Biochemist: How does a small protein grip a surface where greasy aromatic rings lie among charged side chains? That is the problem on large ribosomal subunit protein bL9 from Hamiltonella defensa subsp. Acyrthosiphon pisum.

The target sequence is: MEVILLDEIENFGQLGDKVKVKRGFARNFLLPKGKAVLATKKNMAYFDERRSELESKAAKAIEEAKARARAINELASLTIASKAGSEGRLFGSIGTRDIAKSLSDAGIPVMKNEVRLLNGFLRTLGEHEVHFKIYNGVFAQLKVIIISED

The starting minibinder is: SKKEKKILKILKKILKILKKILKEKIKIAINGDDDDPVREYKRAQEAKDTVIMMILSIEKKLQ

The two are predicted to dock like this:
Amino acid sequence: MEVILLDEIENFGQLGDKVKVKRGFARNFLLPKGKAVLATKKNMAYFDERRSELESKAAKAIEEAKARARAINELASLTIASKAGSEGRLFGSIGTRDIAKSLSDAGIPVMKNEVRLLNGFLRTLGEHEVHFKIYNGVFAQLKVIIISED
Amino acid sequence: SKKEKKILKILKKILKILKKILKEKIKIAINGDDDDPVREYKRAQEAKDTVIMMILSIEKKLQ
């Protein structure tokens, strides 16, 4: 079956490419995730008519993602207060939701699904390195400092 | 610092291998009707992202 890609797929194709795939790949990956549409005459005509607009919109999205990543990278640190015991162990943990909320409150909007905790949730006081995937190929990192809440 | 440069070289080699694996896994996924190759492709993409983030972390420490 033939489909038109609505997004870049690494090592496979770019936005607007018409590609031939087996039904399994289309039905289990491309179509349900909105990464492609069937290459019908209607869809091909629609896409051809609007190609420049769709490509411009995609380019704007990546530039906006790069700007957010730059803002995160330029931030010296983010401080989060949390309840901890005498040994510096948190009573709970700091997860992706907590980091996204704190960073958004500080003026850089971030969704929890953009936060990457390579070593799991943060469970101790002190400095932690937190990573972000803002867009495909757009990454950021930030020093998160957890201090004791009285 | 000298250990961090060695680790960086290893991570860059791993990244090259992961990119080759992704090229192969996408070929299998697009030619099959099974869900397993699609899931393996997605896992390989996540592994690549993790290695990229580790590389960026070490590069920042070296600068």
């Amino acid at each position: 079956m033939e489909v038109i890609l609505l997004d870049e797929i690494e090592n496979f194709g770019q936005l607007g490419d018409k590609v031939k795939v087996k039904r399994g790949f289309a039905r289990n990956f491309l179509l349900p995730k909105g990464k492609a549409v069937l290459a019908t005459k209607k869809n091909m005509a629609y896409f051809d008519e609007r190609r420049s607009e769709l490509e411009s919109k995609a380019a704007k999205a990546i530039e906006e993602a790069k700007a957010r990543a730059r803002a995160i990278n330029e931030l010296a640190s983010l401080t989060i207060a949390s309840k901890a015991g005498s040994e510096g162990r948190l009573f709970g943990s700091i997860g992706t939701r907590d980091i996204a909320k704190s960073l958004s409150d500080a003026g850089i909007p971030v969704m929890k699904n953009e936060v990457r905790l390579l070593n799991g949730f943060l469970r101790t006081l002190g400095e932690h390195e937190v990573h972000f995937k803002i867009y495909n190929g757009v990454f950021a990192q930030l020093k998160v400092i957890i201090i004791s809440e009285d | 610092s000298k250990k961090e440069k060695k680790i960086l070289k290893i991570l860059k080699k791993i990244l090259k291998i992961l990119k080759k694996i992704l090229k192969e896994k996408i070929k299998i996924a697009i030619n099959g009707d099974d869900d397993d190759p699609v899931r393996e492709y997605k896992r390989a993409q996540e592994a690549k992202d993790t290695v990229i983030m580790m590389i960026l972390s070490i590069e920042k420490k070296l600068q």

Structural biologist: Every structure here is predicted, and every binding verdict is computed from those structures rather than measured. The binder's two helices and connecting loop meet a patch around target F12, F25 and F29, and another around target F139. Each variant is compared with the template, the best design so far.

Biochemist: Binder A29 touches target F25, D49 packs on target F139 and salt-bridges target K133, and K60 meets target Q141. What happens to binding with A29L, D49T and K60A?

Structural biologist: Predicted binding decreases sharply. L29 still touches the ring, but T49 only hydrogen-bonds to target K133, and A60 barely reaches. Losing the charge pair and nearby packing may contribute.

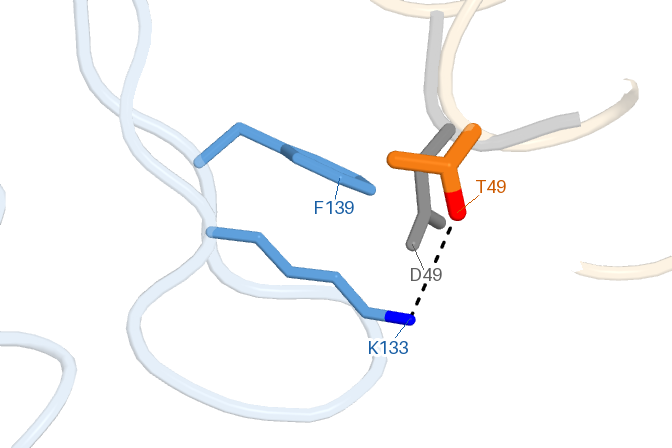
D49T beside target K133 and F139, with the old side chain gray, the new one orange and target residues blue. These views use one predicted model apiece and draw its polar contacts as dashes; some don't hold up in repeat predictions, and the text doesn't count them.

Biochemist: Binder I30 rests on target F12 and F25, S57 hydrogen-bonds to target E129, and K60 meets target Q141. Do I30V, S57D and K60R improve or spoil binding?

Structural biologist: They tend to spoil it in the model. V30 keeps both rings, while R60 makes little contact. D57 hydrogen-bonds to target H131 but sits near target E129, so repulsion is plausible.

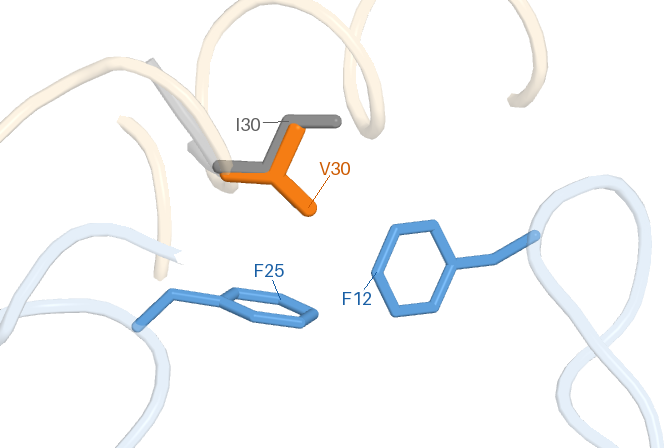
I30V beside target F12 and F25.

Biochemist: Binder D35 hydrogen-bonds to target N28, and D49 pairs with target K133. What's the verdict on D35S and D49E?

Structural biologist: Indifferent: no real change is predicted. S35 loses its bond, while E49 preserves the salt bridge and packing, suggesting either acid fits.

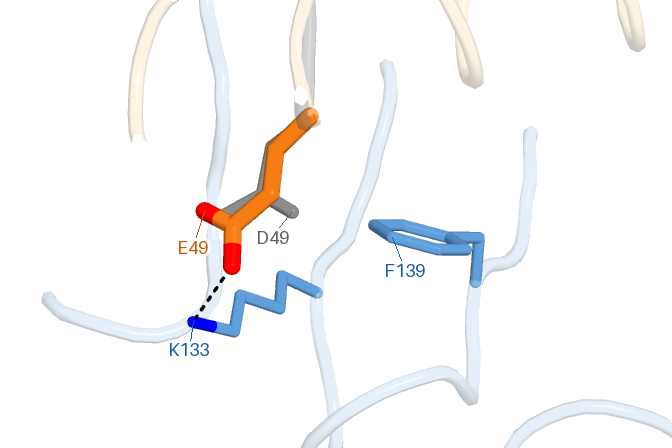
D49E beside target K133 and F139.

Biochemist: Binder I30 lies against target F12 and F25, and loop residue G32 grazes target K22, G24 and F25. How would you describe the impact of I30A and G32S?

Structural biologist: Positive, the prediction says, and this becomes the template. A30 retains both rings and its backbone bond to target K22, while S32 still only grazes. Binder D33 now packs on target K22, and V38 shifts from target F29 to F25. The smaller side chain may let the binder settle differently, though serine could also contribute.

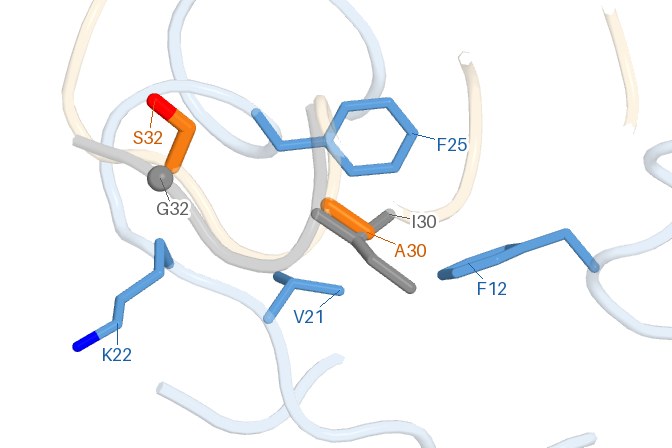
I30A and G32S near target F12, V21, K22 and F25.

Biochemist: Binder K23 touches target N11, and S57 bonds to target E129. What happens with K23N and S57H?

Structural biologist: Modelled binding decreases. N23 keeps its contact, but H57 leans on the glutamate without hydrogen-bonding. A small hydroxyl may suit that carboxylate better.

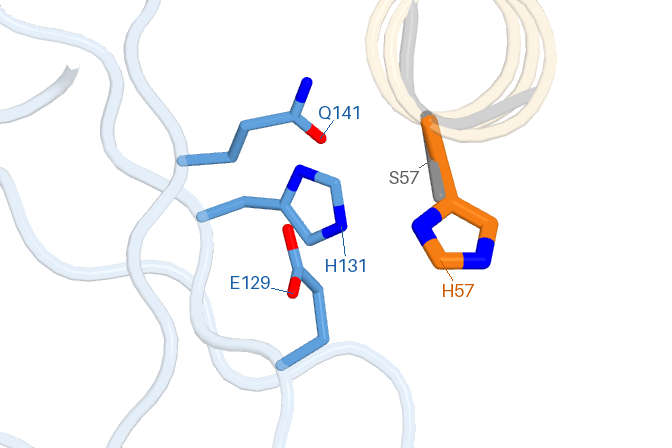
S57H near target E129, H131 and Q141.

Biochemist: Binder D35 bonds to target N28, K42 bonds to that residue's backbone and packs on target F29, and T50 brushes target L118. Do D35N, K42G and T50L help or hurt?

Structural biologist: Seemingly neither, in the prediction. N35 keeps the bond, G42 loses contact, and L50 packs on target L118. Gains and losses may cancel.

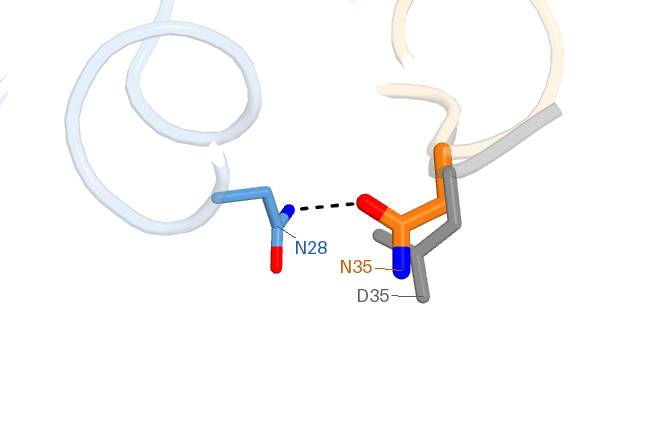
D35N beside target N28.

Biochemist: Binder L18 has no steady target contact, D35 bonds to target N28, and K48 salt-bridges target E10. Your verdict on L18R, D35N and K48Y?

Structural biologist: Favorable: stronger predicted binding, making this the template. Y48 packs on target N11, while R18 and N35 have no stable partners. Binder D33 gains a salt bridge to target K22, V38 regains target F29, and Y41 reaches target I9, although I26 and A29 leave target F25. Tyrosine's broad face may encourage this repositioning, but its effect isn't isolated.

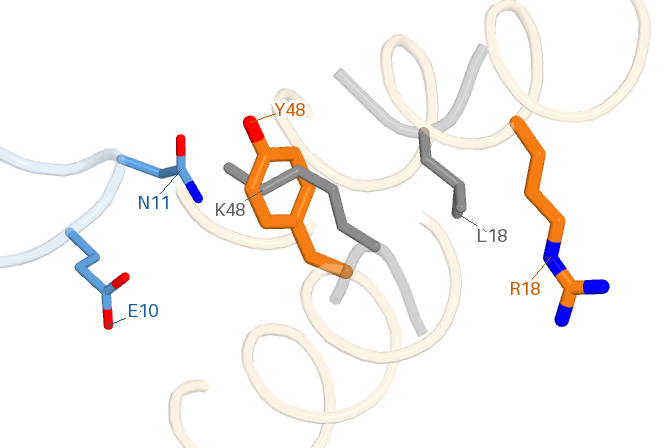
K48Y and L18R, with target E10 and N11.

Biochemist: Binder V38 packs on target F25, N28 and F29. Q45 touches target E10 and hydrogen-bonds to target N11, and M53 nestles among target R116, L118, H131 and F139. What impact do V38A, Q45S and M53L have?

Structural biologist: Strongly negative, most likely: the model cannot place the binder confidently. Two side chains shrink and flexible methionine becomes branched, which could disturb both patches.

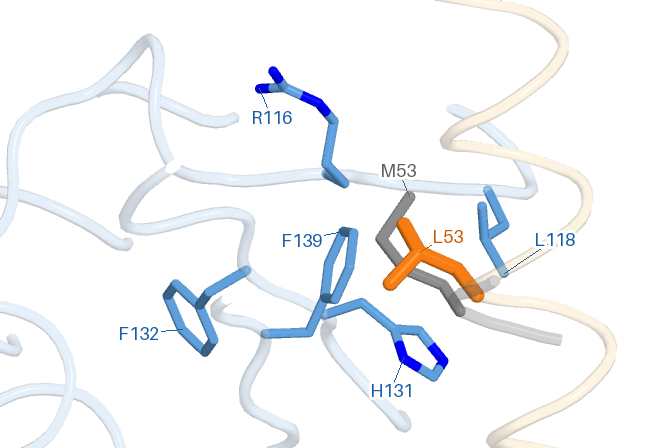
M53L near target R116, L118, H131, F132 and F139.

Biochemist: Binder K42 rests on target F29, and Q45 contacts target E10 and N11. What happens with K42E and Q45R?

Structural biologist: Predicted binding falls steeply. R45 salt-bridges target E10 but loses the bond to target N11, and E42 hardly touches. Binder V38 and Y41 also lose some packing, so arginine's bulk may unsettle its neighbors.

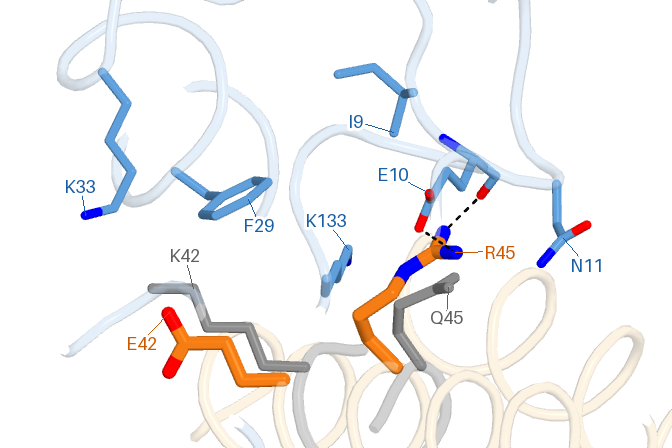
Q45R and K42E near target E10, N11, F29 and K33.

Biochemist: Binder I7 and K20, on the first helix, make no lasting target contact. Do I7R and K20E improve or spoil binding?

Structural biologist: Neither, by the prediction. Both stay off the interface, which probably explains the tolerance.

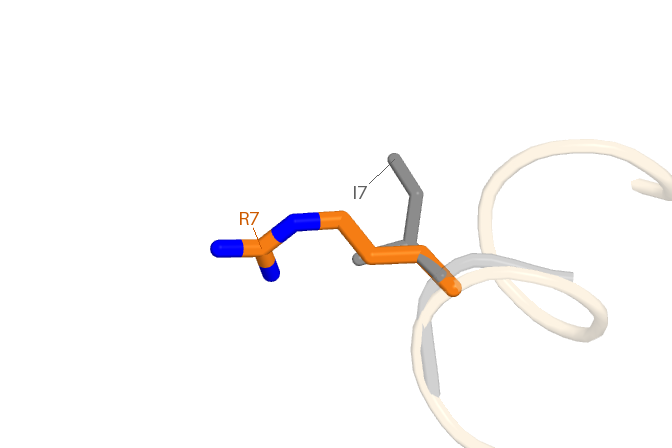
I7R, with no target residue close enough to draw.

Biochemist: Binder P37 skims target G24 and F25, Q45 bonds to target N11, and M53 packs between target L118, F139 and their neighbors. What's the verdict on P37V, Q45N and M53Q?

Structural biologist: Unfavorable: much weaker predicted binding, with no reliable placement. Asparagine may fall short, and glutamine may be too polar for methionine's niche. Positions 45 and 53 have again changed together, so the blame cannot be divided.

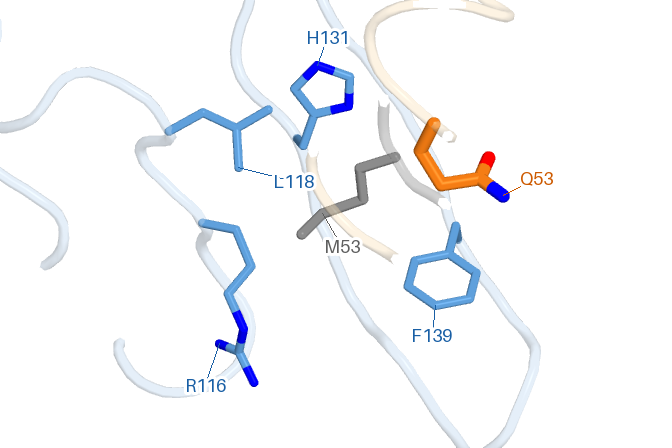
M53Q, laid onto the template's pose, near target R116, L118, H131 and F139.

Biochemist: Binder I26 touches target N11, N31 grazes target K20 and K22, and V38 sits against target F25, N28 and F29. What is the impact of I26Q, N31Y and V38R?

Structural biologist: Very negative in the model. Y31 gains packing on target K20, but Q26 barely touches and R38 abandons the rings. Binder D33 and Y41 lose polar contacts too. A long, charged side chain probably suits that aromatic patch poorly.

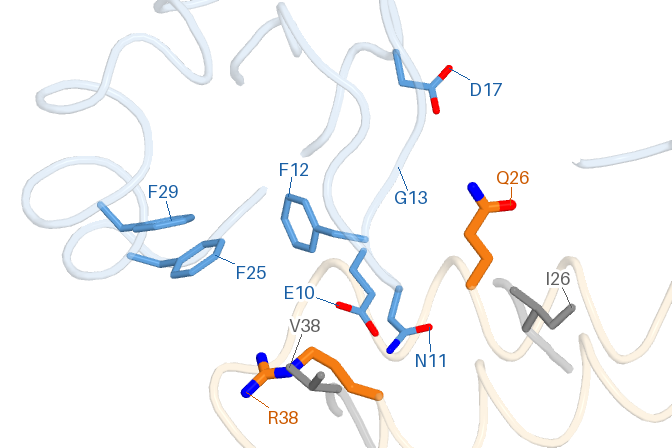
V38R and I26Q near target N11, F12, F25 and F29.

Biochemist: Binder V38 and K42 share target F29, while I58 has no steady contact. What happens with V38I, K42E and I58V?

Structural biologist: Predicted binding stays put. I38 preserves valine's packing, E42 touches the ring and pairs with target K33, and V58 stays clear. Tolerance of K42E here points toward Q45R as the earlier problem.

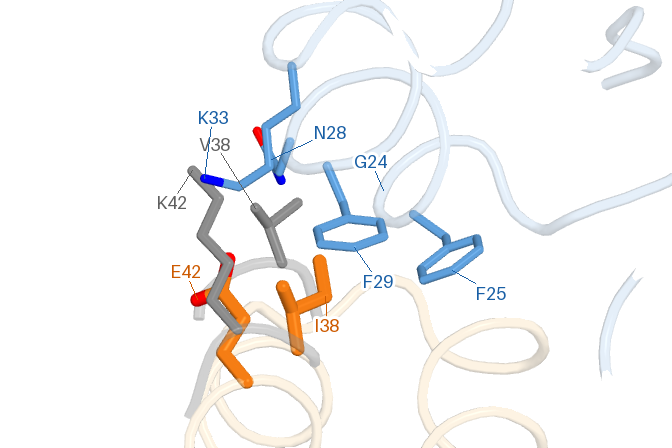
V38I and K42E near target F25, N28, F29 and K33.

Biochemist: Binder K9 is off the interface, and M54 just brushes target L118. Do K9R and M54Q help or hurt?

Structural biologist: The model suggests neither. R9 and Q54 remain just as peripheral, presumably leaving little to gain or lose.

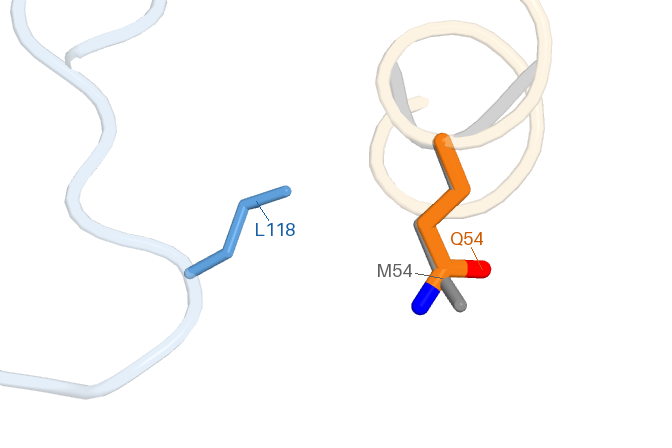
M54Q near target L118.

Biochemist: Binder D33 pairs with target K22, and S57 bonds to target E129. Y41 packs on target I9, F25 and F29 and bonds to the backbone of target E10. Your verdict on D33I, Y41R and S57E?

Structural biologist: Unfavorable: far weaker predicted binding, and the position of the binder becomes uncertain. Removing a charge pair, replacing a well-packed ring and bringing two acids together could each contribute.

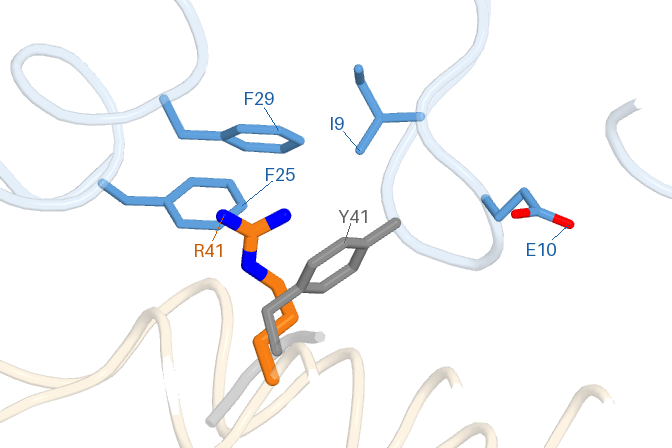
Y41R, laid onto the template's pose, near target I9, E10, F25 and F29.

Biochemist: Binder P37 skims target G24 and F25, and I52 packs on target F139. What impact do P37A and I52T have?

Structural biologist: Negligible, the model says. A37 is out of contact and binder D33 loses its salt bridge, but T52 still meets the ring. A smaller branched side chain apparently suffices.

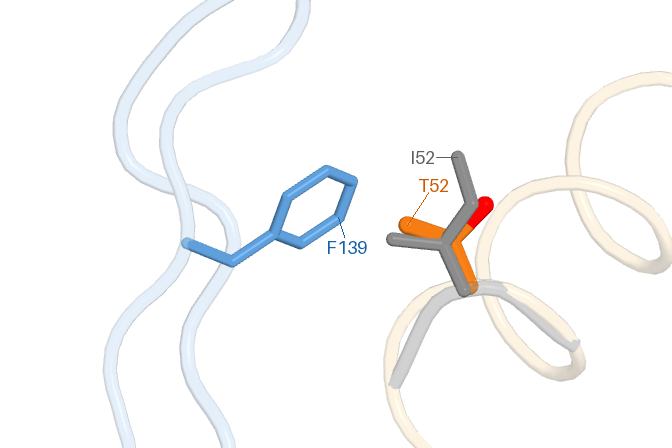
I52T beside target F139.

Biochemist: Binder K27 grazes target N11, and S32 grazes target K22. L56 packs on target F139, with a backbone bond to target Q141. What happens with K27E, S32P and L56N?

Structural biologist: Computed binding decreases greatly. E27 and P32 make no steady contact, N56 barely touches, and binder A30 leaves target F12 and F25. Proline may distort the loop, though the cause is unresolved.

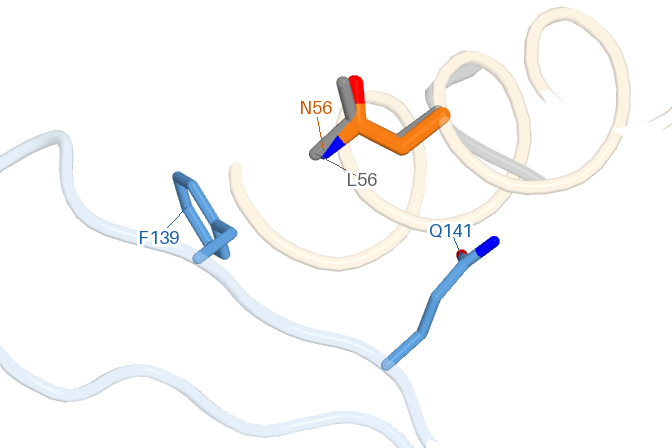
L56N near target F139 and Q141.

Biochemist: Binder A30 meets target F12 and F25, and Y48 rests on target N11. Do A30M and Y48D improve or spoil binding?

Structural biologist: They are expected to spoil it. M30 adds contact with target V21, but D48 disengages, and binder Y41 loses its hold on target I9 and E10. Extra bulk at 30, or an acid replacing the ring near target E10, may shift the binder.

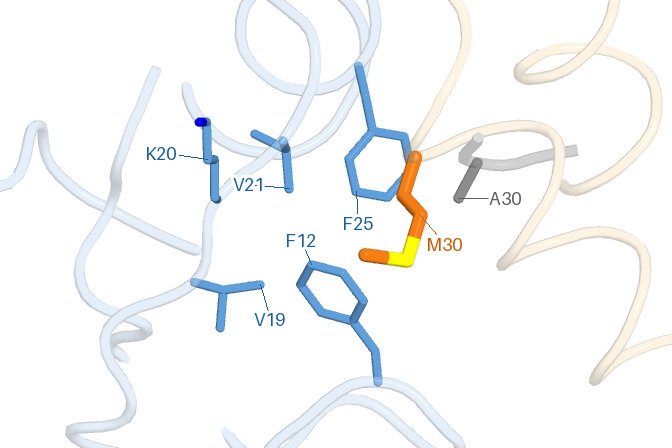
A30M near target F12, V19, K20, V21 and F25.

Biochemist: Binder I52 and L56 both pack on target F139. What's the verdict on I52V and L56S?

Structural biologist: Indifferent: predicted binding hardly changes. V52 keeps the ring, while S56 only grazes target Q141. Leucine thus seems dispensable, which makes the loop proline a stronger suspect in the L56N variant.

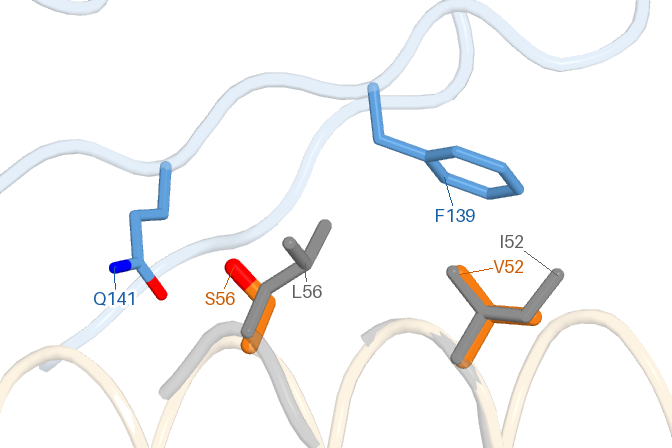
L56S and I52V near target F139 and Q141.

Biochemist: Which design comes out best?

Structural biologist: The template carrying L18R, I30A, G32S, D35N and K48Y, with a confidently modelled interface and better predicted binding than the start.

Its sequence is: SKKEKKILKILKKILKIRKKILKEKIKIAANSDDNDPVREYKRAQEAYDTVIMMILSIEKKLQ

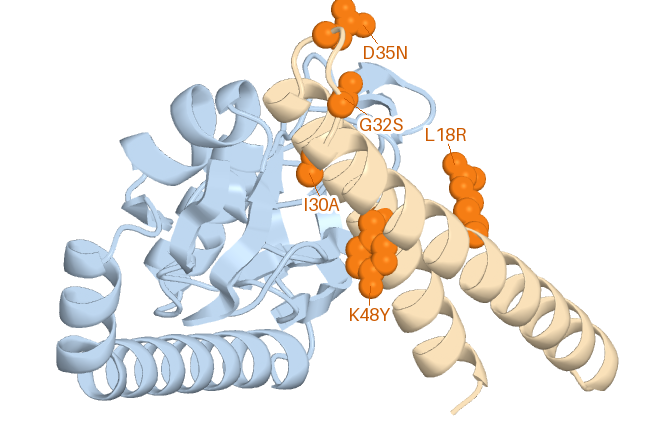
The whole final complex, with the target pale blue, the binder pale orange and side chains that differ from the start as orange spheres.

Biochemist: So what does this target want from a binder?

Structural biologist: Against target F12, F25 and F29, the predictions favor small A30, valine or isoleucine at 38, and aromatic Y41. Beside target E10 and N11, they favor Q45 and Y48. Around target F139, they favor an acid at 49 to pair with target K133, a branched residue at 52 and flexible, nonpolar M53, with S57 bonding to target E129. Positions 35, 42 and 56 look more forgiving.

Most substitutions came in groups, so these preferences are inferences. The predictions argue against arginine at 38, 41 or 45, shortening Q45 while replacing M53, proline at 32, and acids at 48 or 57, near the target's glutamates.